# A nanobody against an S4 domain protein from Oscillospiraceae

The starting design was a nanobody modelled with its CDR1 loop along a strand of the target and its CDR2 loop against the end of a neighbouring helix. The target was an RNA-binding S4 domain-containing protein from Oscillospiraceae, possibly represented by just one domain.

Target sequence: MERISVKITTEYIKLDSLLKFAGIAETGGHAKEIVQEGDCLVNGETCTQRGKKIRPGDEVTVGDYVLEVSHGH

Starting nanobody: EVQLQASGGGLVQAGGSLRLSCAASRSLALFGAMGWYRQAPGKQRELVASISLVGKTKYPDSVKGRFAISRDNAENTVYLQMNSLKPEDTAVYYCNTPDILGEEFWGQGTQVTVSS

This is the structural model for those sequences.
Amino acid sequence: MERISVKITTEYIKLDSLLKFAGIAETGGHAKEIVQEGDCLVNGETCTQRGKKIRPGDEVTVGDYVLEVSHGH
Amino acid sequence: EVQLQASGGGLVQAGGSLRLSCAASRSLALFGAMGWYRQAPGKQRELVASISLVGKTKYPDSVKGRFAISRDNAENTVYLQMNSLKPEDTAVYYCNTPDILGEEFWGQGTQVTVSS
């Protein structure tokens, strides 16, 4: 598992937007498929809600990656 | 304020190599994908390499196999390794993420000159 730091300046980023931002998904449709097929864990639990709000302190596991979300100021 | 500063250019003979560096004033984790661009006199700026936050890379055919982009998020630096350089690679090279920073944030760039 590779751990990737993601910094956001907003209160949250939606799960599908996070996958696009990180480059795991190239399109919103691809991100939607990844989430709805149950390929994402949010803080260790499967999440199929593409609009799930991901906040600083959350971890998203998808494929070979762990996205560590933190505040960028 | 975000600043991206490209460096490492110079004069090199055809067939040679150069490694460019792009230092960011803020964490690269804020920008997601990063890219290297170049502009020769009288030509439009073109993308020559991009790298996503997770490390996926893309290159146009004109440089594929010769250029390699990498990123070091811990050092807030993006690199462009340029091998087998040709005179047509002569340009000012810029690093940017225009999808995030907008088209206005083109810094000074670094001159690469390839002589035959």

Residues are numbered sequentially along each chain, without an antibody numbering scheme. In CDR1, Ser27, Ala29 and Leu30 gathered around target Lys7, and Arg26 hydrogen-bonded to the backbone of target Gly72. In CDR2, Leu53 and Val54 rested on a nonpolar patch around target Ala22, while Lys56 hydrogen-bonded to the backbone of target Gly23.

Nothing here was measured: the structures were predicted, and every effect on binding reflects a model's judgement of the interface. Each round made replacements in the parent sequence, the best nanobody up to that point, and was compared with it.

## CDR1 and CDR2 at the strand and helix

Round 1 combined p.Ala29Phe with p.Phe31Met, and the model rated the variant far less likely to bind. Ala29 had lain against target Ser5, Val6 and Lys7, sharing a backbone hydrogen bond with Lys7, while Phe31 had only grazed target Phe21. The variant could not be placed reliably. A ring may have been too bulky so near the strand, though the replacements were not tested separately.

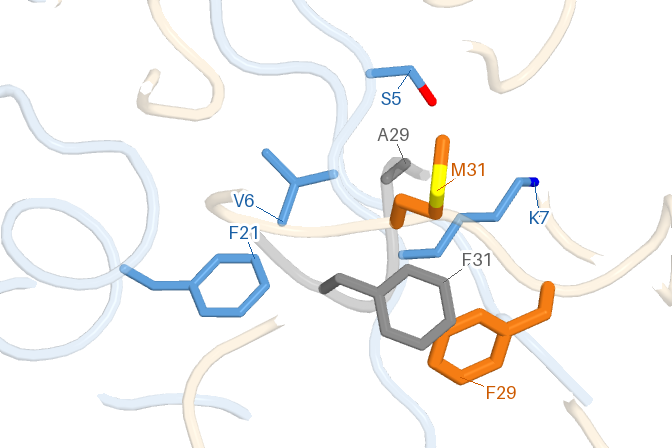
Replacements p.Ala29Phe and p.Phe31Met, overlaid on the parent's pose near target Ser5, Val6, Lys7 and Phe21, with old side chains gray, new ones orange and target residues blue. These views use one predicted model apiece and draw its polar contacts as dashes; a bond that most other predictions lack is treated as absent in the text.

In round 2, p.Val54Tyr made binding far less likely in the prediction. Val54 had nestled among target Ala22, Ile24 and Tyr65, its backbone hydrogen-bonded to that of Ala22. With tyrosine no dependable pose emerged, suggesting that the site could not hold a long aromatic side chain.

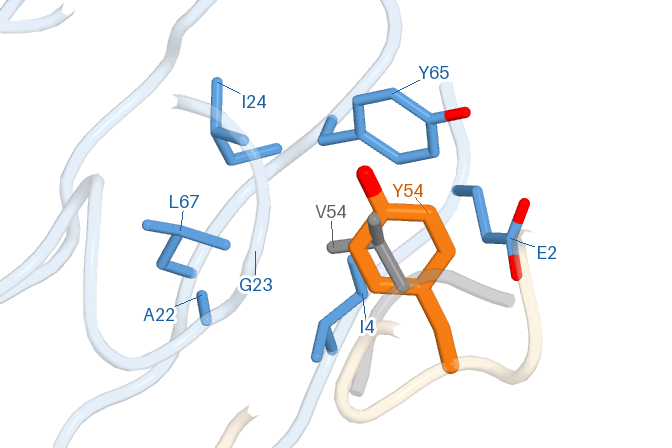
Replacement p.Val54Tyr beside target Ile4, Ala22, Ile24 and Tyr65.

Round 3 tried p.Ser52Gly, which was also far less likely to bind, by the model. Ser52 had merely brushed target Ala22 and Gly23, yet the glycine variant had no clear placement. Such light contact did not explain the loss; glycine may have loosened the loop that presented Leu53 and Val54.

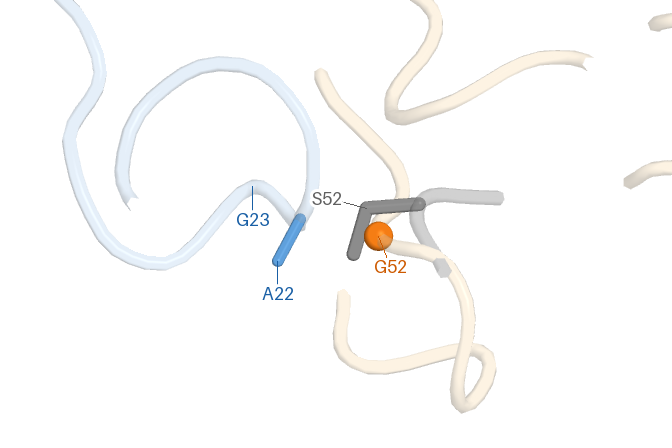
Replacement p.Ser52Gly beside target Ala22 and Gly23.

Round 4 paired p.Ala29Tyr with p.Gly32Ile, and the predicted likelihood of binding fell steeply. Ala29 had sat close to the target strand and Gly32 at the fringe of target Phe21. The model could not settle on a pose for the variant. Either enlargement could have crowded the loop.

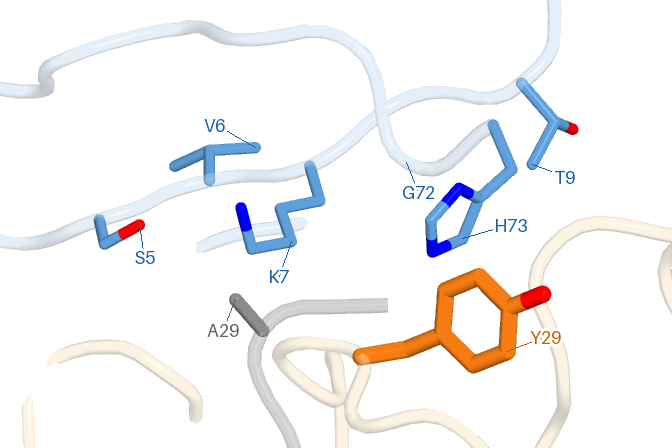
Replacement p.Ala29Tyr, overlaid on the parent's pose near target Ser5, Val6, Lys7 and Thr9.

Round 5 introduced p.Leu30Ser, which the model judged more likely to bind. Leu30 had leaned on target Lys7 and Gly72. Ser30 instead met target Val6 and Phe21, paired its backbone with that of Lys7, and made a further hydrogen bond to the Lys7 backbone. A small polar residue plausibly suited the exposed backbone groups of a strand edge.

The rest of the loop adjusted. Leu28 reached target Gly72, while Arg26 lost its bond to that residue, Ser27 left target Lys7 and Ala29 left target Ser5. This variant became the parent sequence.

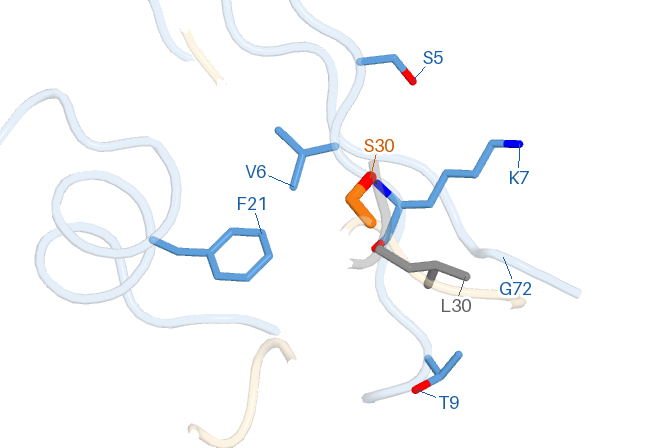
Replacement p.Leu30Ser beside target Val6, Lys7, Phe21 and Gly72.

With p.Val54Ile in round 6, the modelled chance of binding was essentially unchanged. Isoleucine kept valine's contacts and backbone bond and also touched target Gly23. Elsewhere, Lys56 regained its bond to the Gly23 backbone and Leu28 lost target Gly72. The site apparently accepted either branched aliphatic residue, and the parent retained valine.

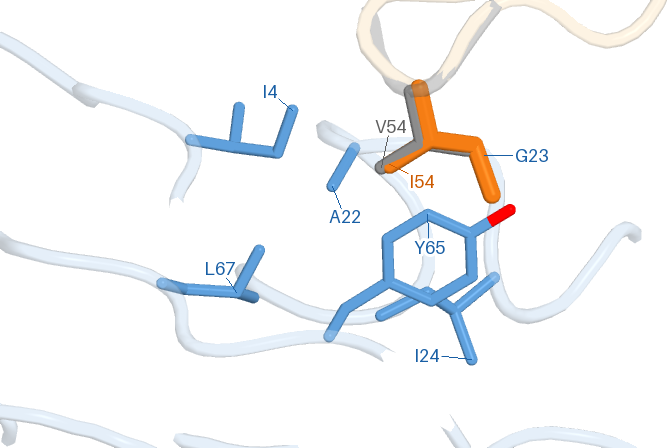
Replacement p.Val54Ile beside target Ala22, Gly23, Ile24 and Tyr65.

## The loops around target Phe21

Round 7 tested p.Gly32Leu, and the model found binding far less likely. Glycine's faint contact with target Phe21 gave way to a complex with no trustworthy pose. Position 32 may have had little room for a side chain, or needed a backbone shape that glycine adopts most easily.

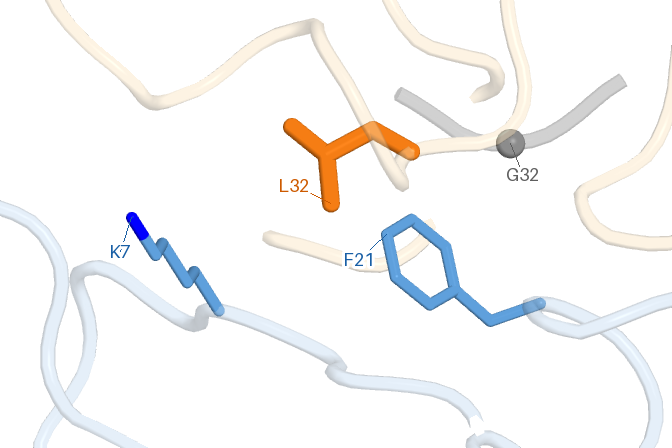
Replacement p.Gly32Leu beside target Lys7 and Phe21.

Round 8 brought p.Pro98Gly and p.Ile100Val into CDR3, giving a design far more likely to bind, by the model. Pro98 had made no consistent contact, whereas Gly98 lightly touched target Phe21. Ile100 had spanned target Ile8, Ile13 and Phe21, but Val100 kept only Phe21. A more flexible, less bulky loop may have seated better, although the contacts did not account for the gain and neither replacement could be credited alone. Both passed into the parent sequence.

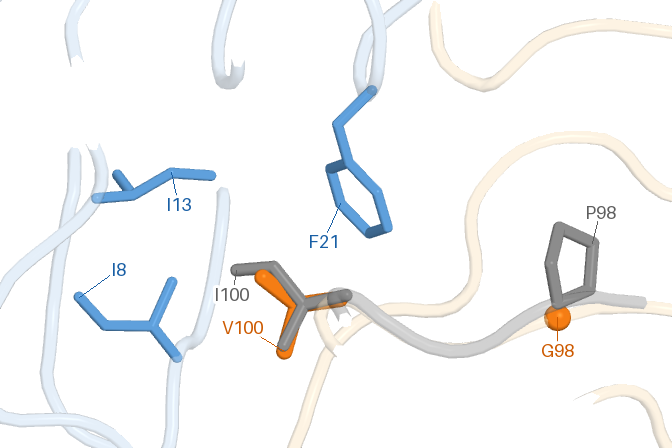
Replacements p.Pro98Gly and p.Ile100Val beside target Ile8, Ile13 and Phe21.

Round 9 restored leucine through p.Ser30Leu, leaving the nanobody about as likely to bind in the prediction. Serine's hydrogen bonds to target Lys7 disappeared, and leucine lay against target Lys7 and Gly72. Meanwhile Ser27 returned to Lys7, and Ala29 regained target Ser5 and its backbone bond with Lys7. CDR1 seemed to have alternative ways of holding the strand, with serine's earlier advantage depending on the surrounding sequence. Ser30 stayed.

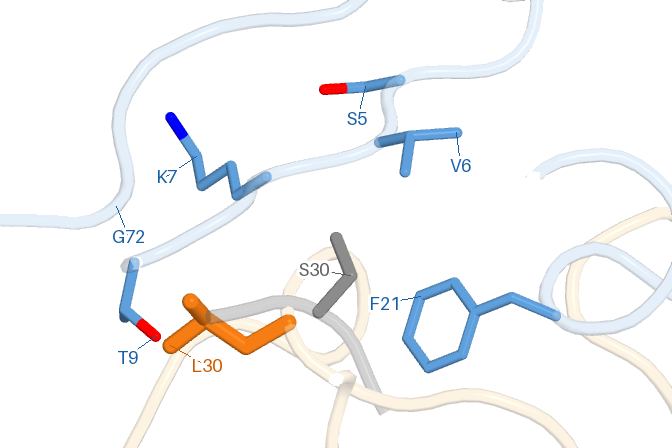
Replacement p.Ser30Leu beside target Ser5, Val6, Lys7, Phe21 and Gly72.

In round 10, p.Gly32Ser with p.Gly98Leu lowered the predicted likelihood of binding. Ser32 pressed more fully on target Phe21 than glycine had, Leu98 still only skimmed it, and Leu53 gained target Val6. The added contact did not explain the decline. Losing either glycine could have strained its loop, and both were retained.

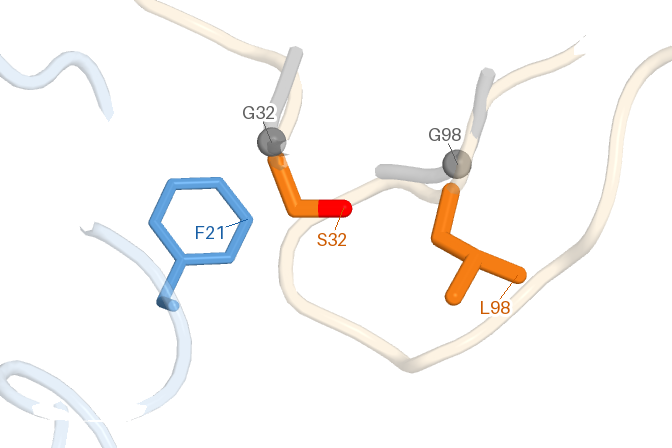
Replacements p.Gly32Ser and p.Gly98Leu beside target Phe21.

## CDR2 and the patch around target Ala22

Round 11 made the replacement p.Val54Glu, which the model considered far less likely to bind. Where valine had fitted against target Ala22, Ile24 and Tyr65, glutamate yielded no convincing pose. Burying a carboxylate in nonpolar surroundings is costly. Together with the tyrosine and isoleucine results, this suggested a site selective for both size and hydrophobicity.

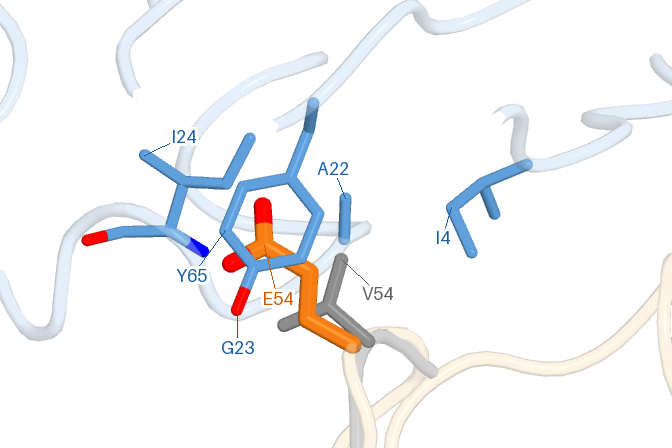
Replacement p.Val54Glu, overlaid on the parent's pose near target Ala22, Ile24 and Tyr65.

Round 12 joined p.Leu53Tyr to p.Val54Ile, and binding became far less likely according to the model. Tyr53 kept leucine's contacts with target Ile4, Phe21 and Ala22, added Ser5 and Val6, and hydrogen-bonded to the Ser5 backbone. Ile54 preserved valine's interactions and added target Ile4 and Gly23. These gains offered no explanation for the drop. Isoleucine had been neutral in an earlier parent, so suspicion fell on tyrosine's bulk, or on the two larger residues together.

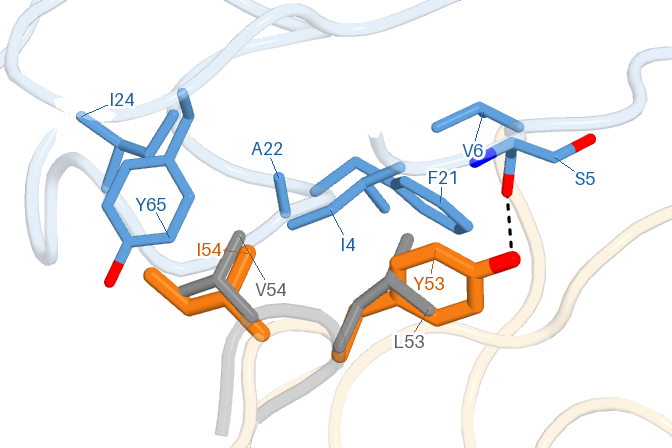
Replacements p.Leu53Tyr and p.Val54Ile beside target Ile4, Ser5, Phe21, Ala22 and Tyr65.

## CDR1 and CDR3 near target Lys7 and Ile8

Round 13 combined p.Ser30Gln with p.Val100Ile, producing a variant less likely to bind, by the model. Gln30 kept serine's neighbours and a hydrogen bond to the backbone of target Lys7, but lost the backbone-to-backbone pairing. Ile100 extended beyond target Phe21 to Ile8 and Ile13. Weaker strand pairing or extra bulk in CDR3 could have been responsible, and neither replacement was kept.

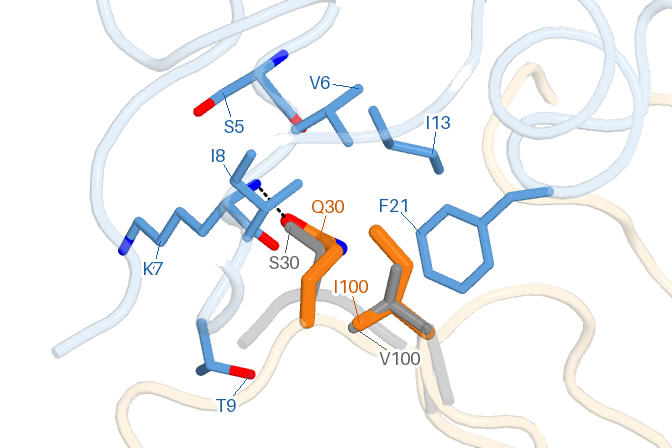
Replacements p.Ser30Gln and p.Val100Ile beside target Lys7, Ile8, Ile13 and Phe21.

In round 14, p.Ala29Ser raised the modelled likelihood of binding. By then Ala29 only grazed target Lys7 and Thr9; serine did likewise and also brushed Ile8. No new hydrogen bond accounted for the gain. A small hydroxyl group may have suited this partly polar margin, where variants bearing aromatic rings had fared poorly. Ser29 entered the parent sequence.

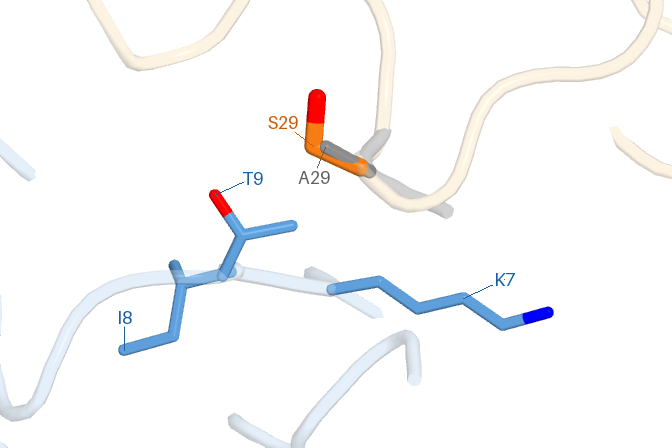
Replacement p.Ala29Ser beside target Lys7, Ile8 and Thr9.

Round 15 tried p.Val100Trp, and the model rated binding far less likely. In this parent Val100 touched target Ile8 and Phe21, and tryptophan reached Thr10 and Ile13 as well. The large ring may have kept the loops from seating properly. As with isoleucine here, wider contact did not accompany a better prediction.

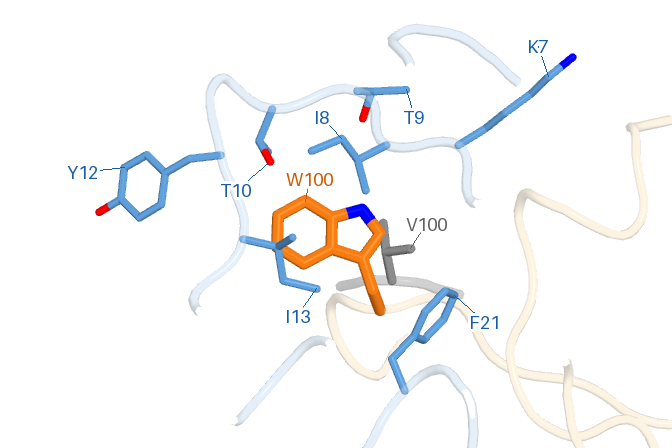
Replacement p.Val100Trp beside target Ile8, Thr10, Ile13 and Phe21.

## The CDR2 turn and the target's tail

After p.Leu53Pro in round 16, the nanobody was predicted to be far less likely to bind. Leu53 had bridged target Ile4, Phe21 and Ala22, whereas the proline variant had no well-defined pose. Proline is shorter and restricts the backbone, so it may have both vacated the patch and disturbed the backbone bond of neighbouring Val54.

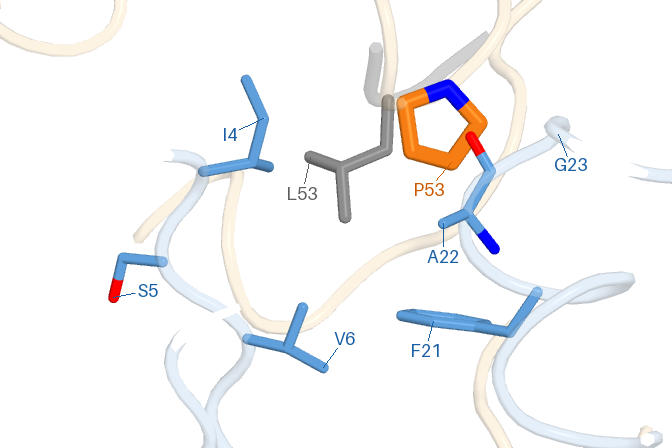
Replacement p.Leu53Pro, overlaid on the parent's pose near target Ile4, Phe21 and Ala22.

Round 17 tested p.Leu28Arg, which made no appreciable difference to the predicted chance of binding. Leu28 had rested on target Gly72 and His73, and arginine retained only His73. Tolerance of so different a side chain suggested a peripheral position. The parent kept leucine.

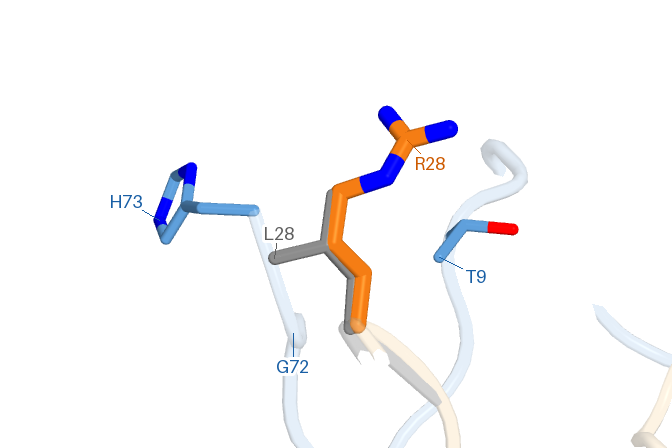
Replacement p.Leu28Arg beside target Thr9, Gly72 and His73.

## The assembled interface

The best design was the one from round 14, carrying p.Ala29Ser, p.Leu30Ser, p.Pro98Gly and p.Ile100Val. By the model, it was far more likely to bind than the starting nanobody, and its interface was predicted with confidence.

Final nanobody: EVQLQASGGGLVQAGGSLRLSCAASRSLSSFGAMGWYRQAPGKQRELVASISLVGKTKYPDSVKGRFAISRDNAENTVYLQMNSLKPEDTAVYYCNTGDVLGEEFWGQGTQVTVSS

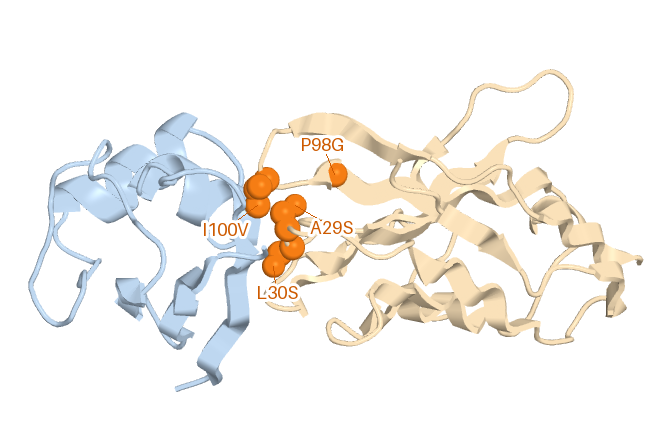
The whole final complex, with the target pale blue, the nanobody pale orange and side chains that differ from the start as orange spheres.

## What the predictions favored

The predictions favored compact hydrophobic side chains and backbone hydrogen bonding. In CDR2, Leu53 covered target Ile4, Phe21 and Ala22, while Val54 met target Ala22, Ile24 and Tyr65 and bonded to the Ala22 backbone. Isoleucine served about equally well at 54. Lys58 formed a salt bridge with target Glu26, though its contribution was never tested.

At the target strand, small polar residues were favored at binder positions 29 and 30. Ser30 hydrogen-bonded to the backbone of target Lys7, although leucine matched it once CDR3 had changed. In CDR3, the preferred combination was Gly98 with Val100, the valine resting on target Ile8 and Phe21. Binder position 28, by the target's tail, accepted leucine or arginine.

The replacements to avoid, by these predictions, were tyrosine or glutamate at binder position 54, proline at 53, glycine at 52, leucine at 32 and tryptophan at 100. Aromatic residues at 29 and 53, and other departures from glycine at 32 and 98, were also suspect, though tested only in combinations. Around target Phe21 and Ala22, enlarging a side chain to touch more of the target never improved the prediction.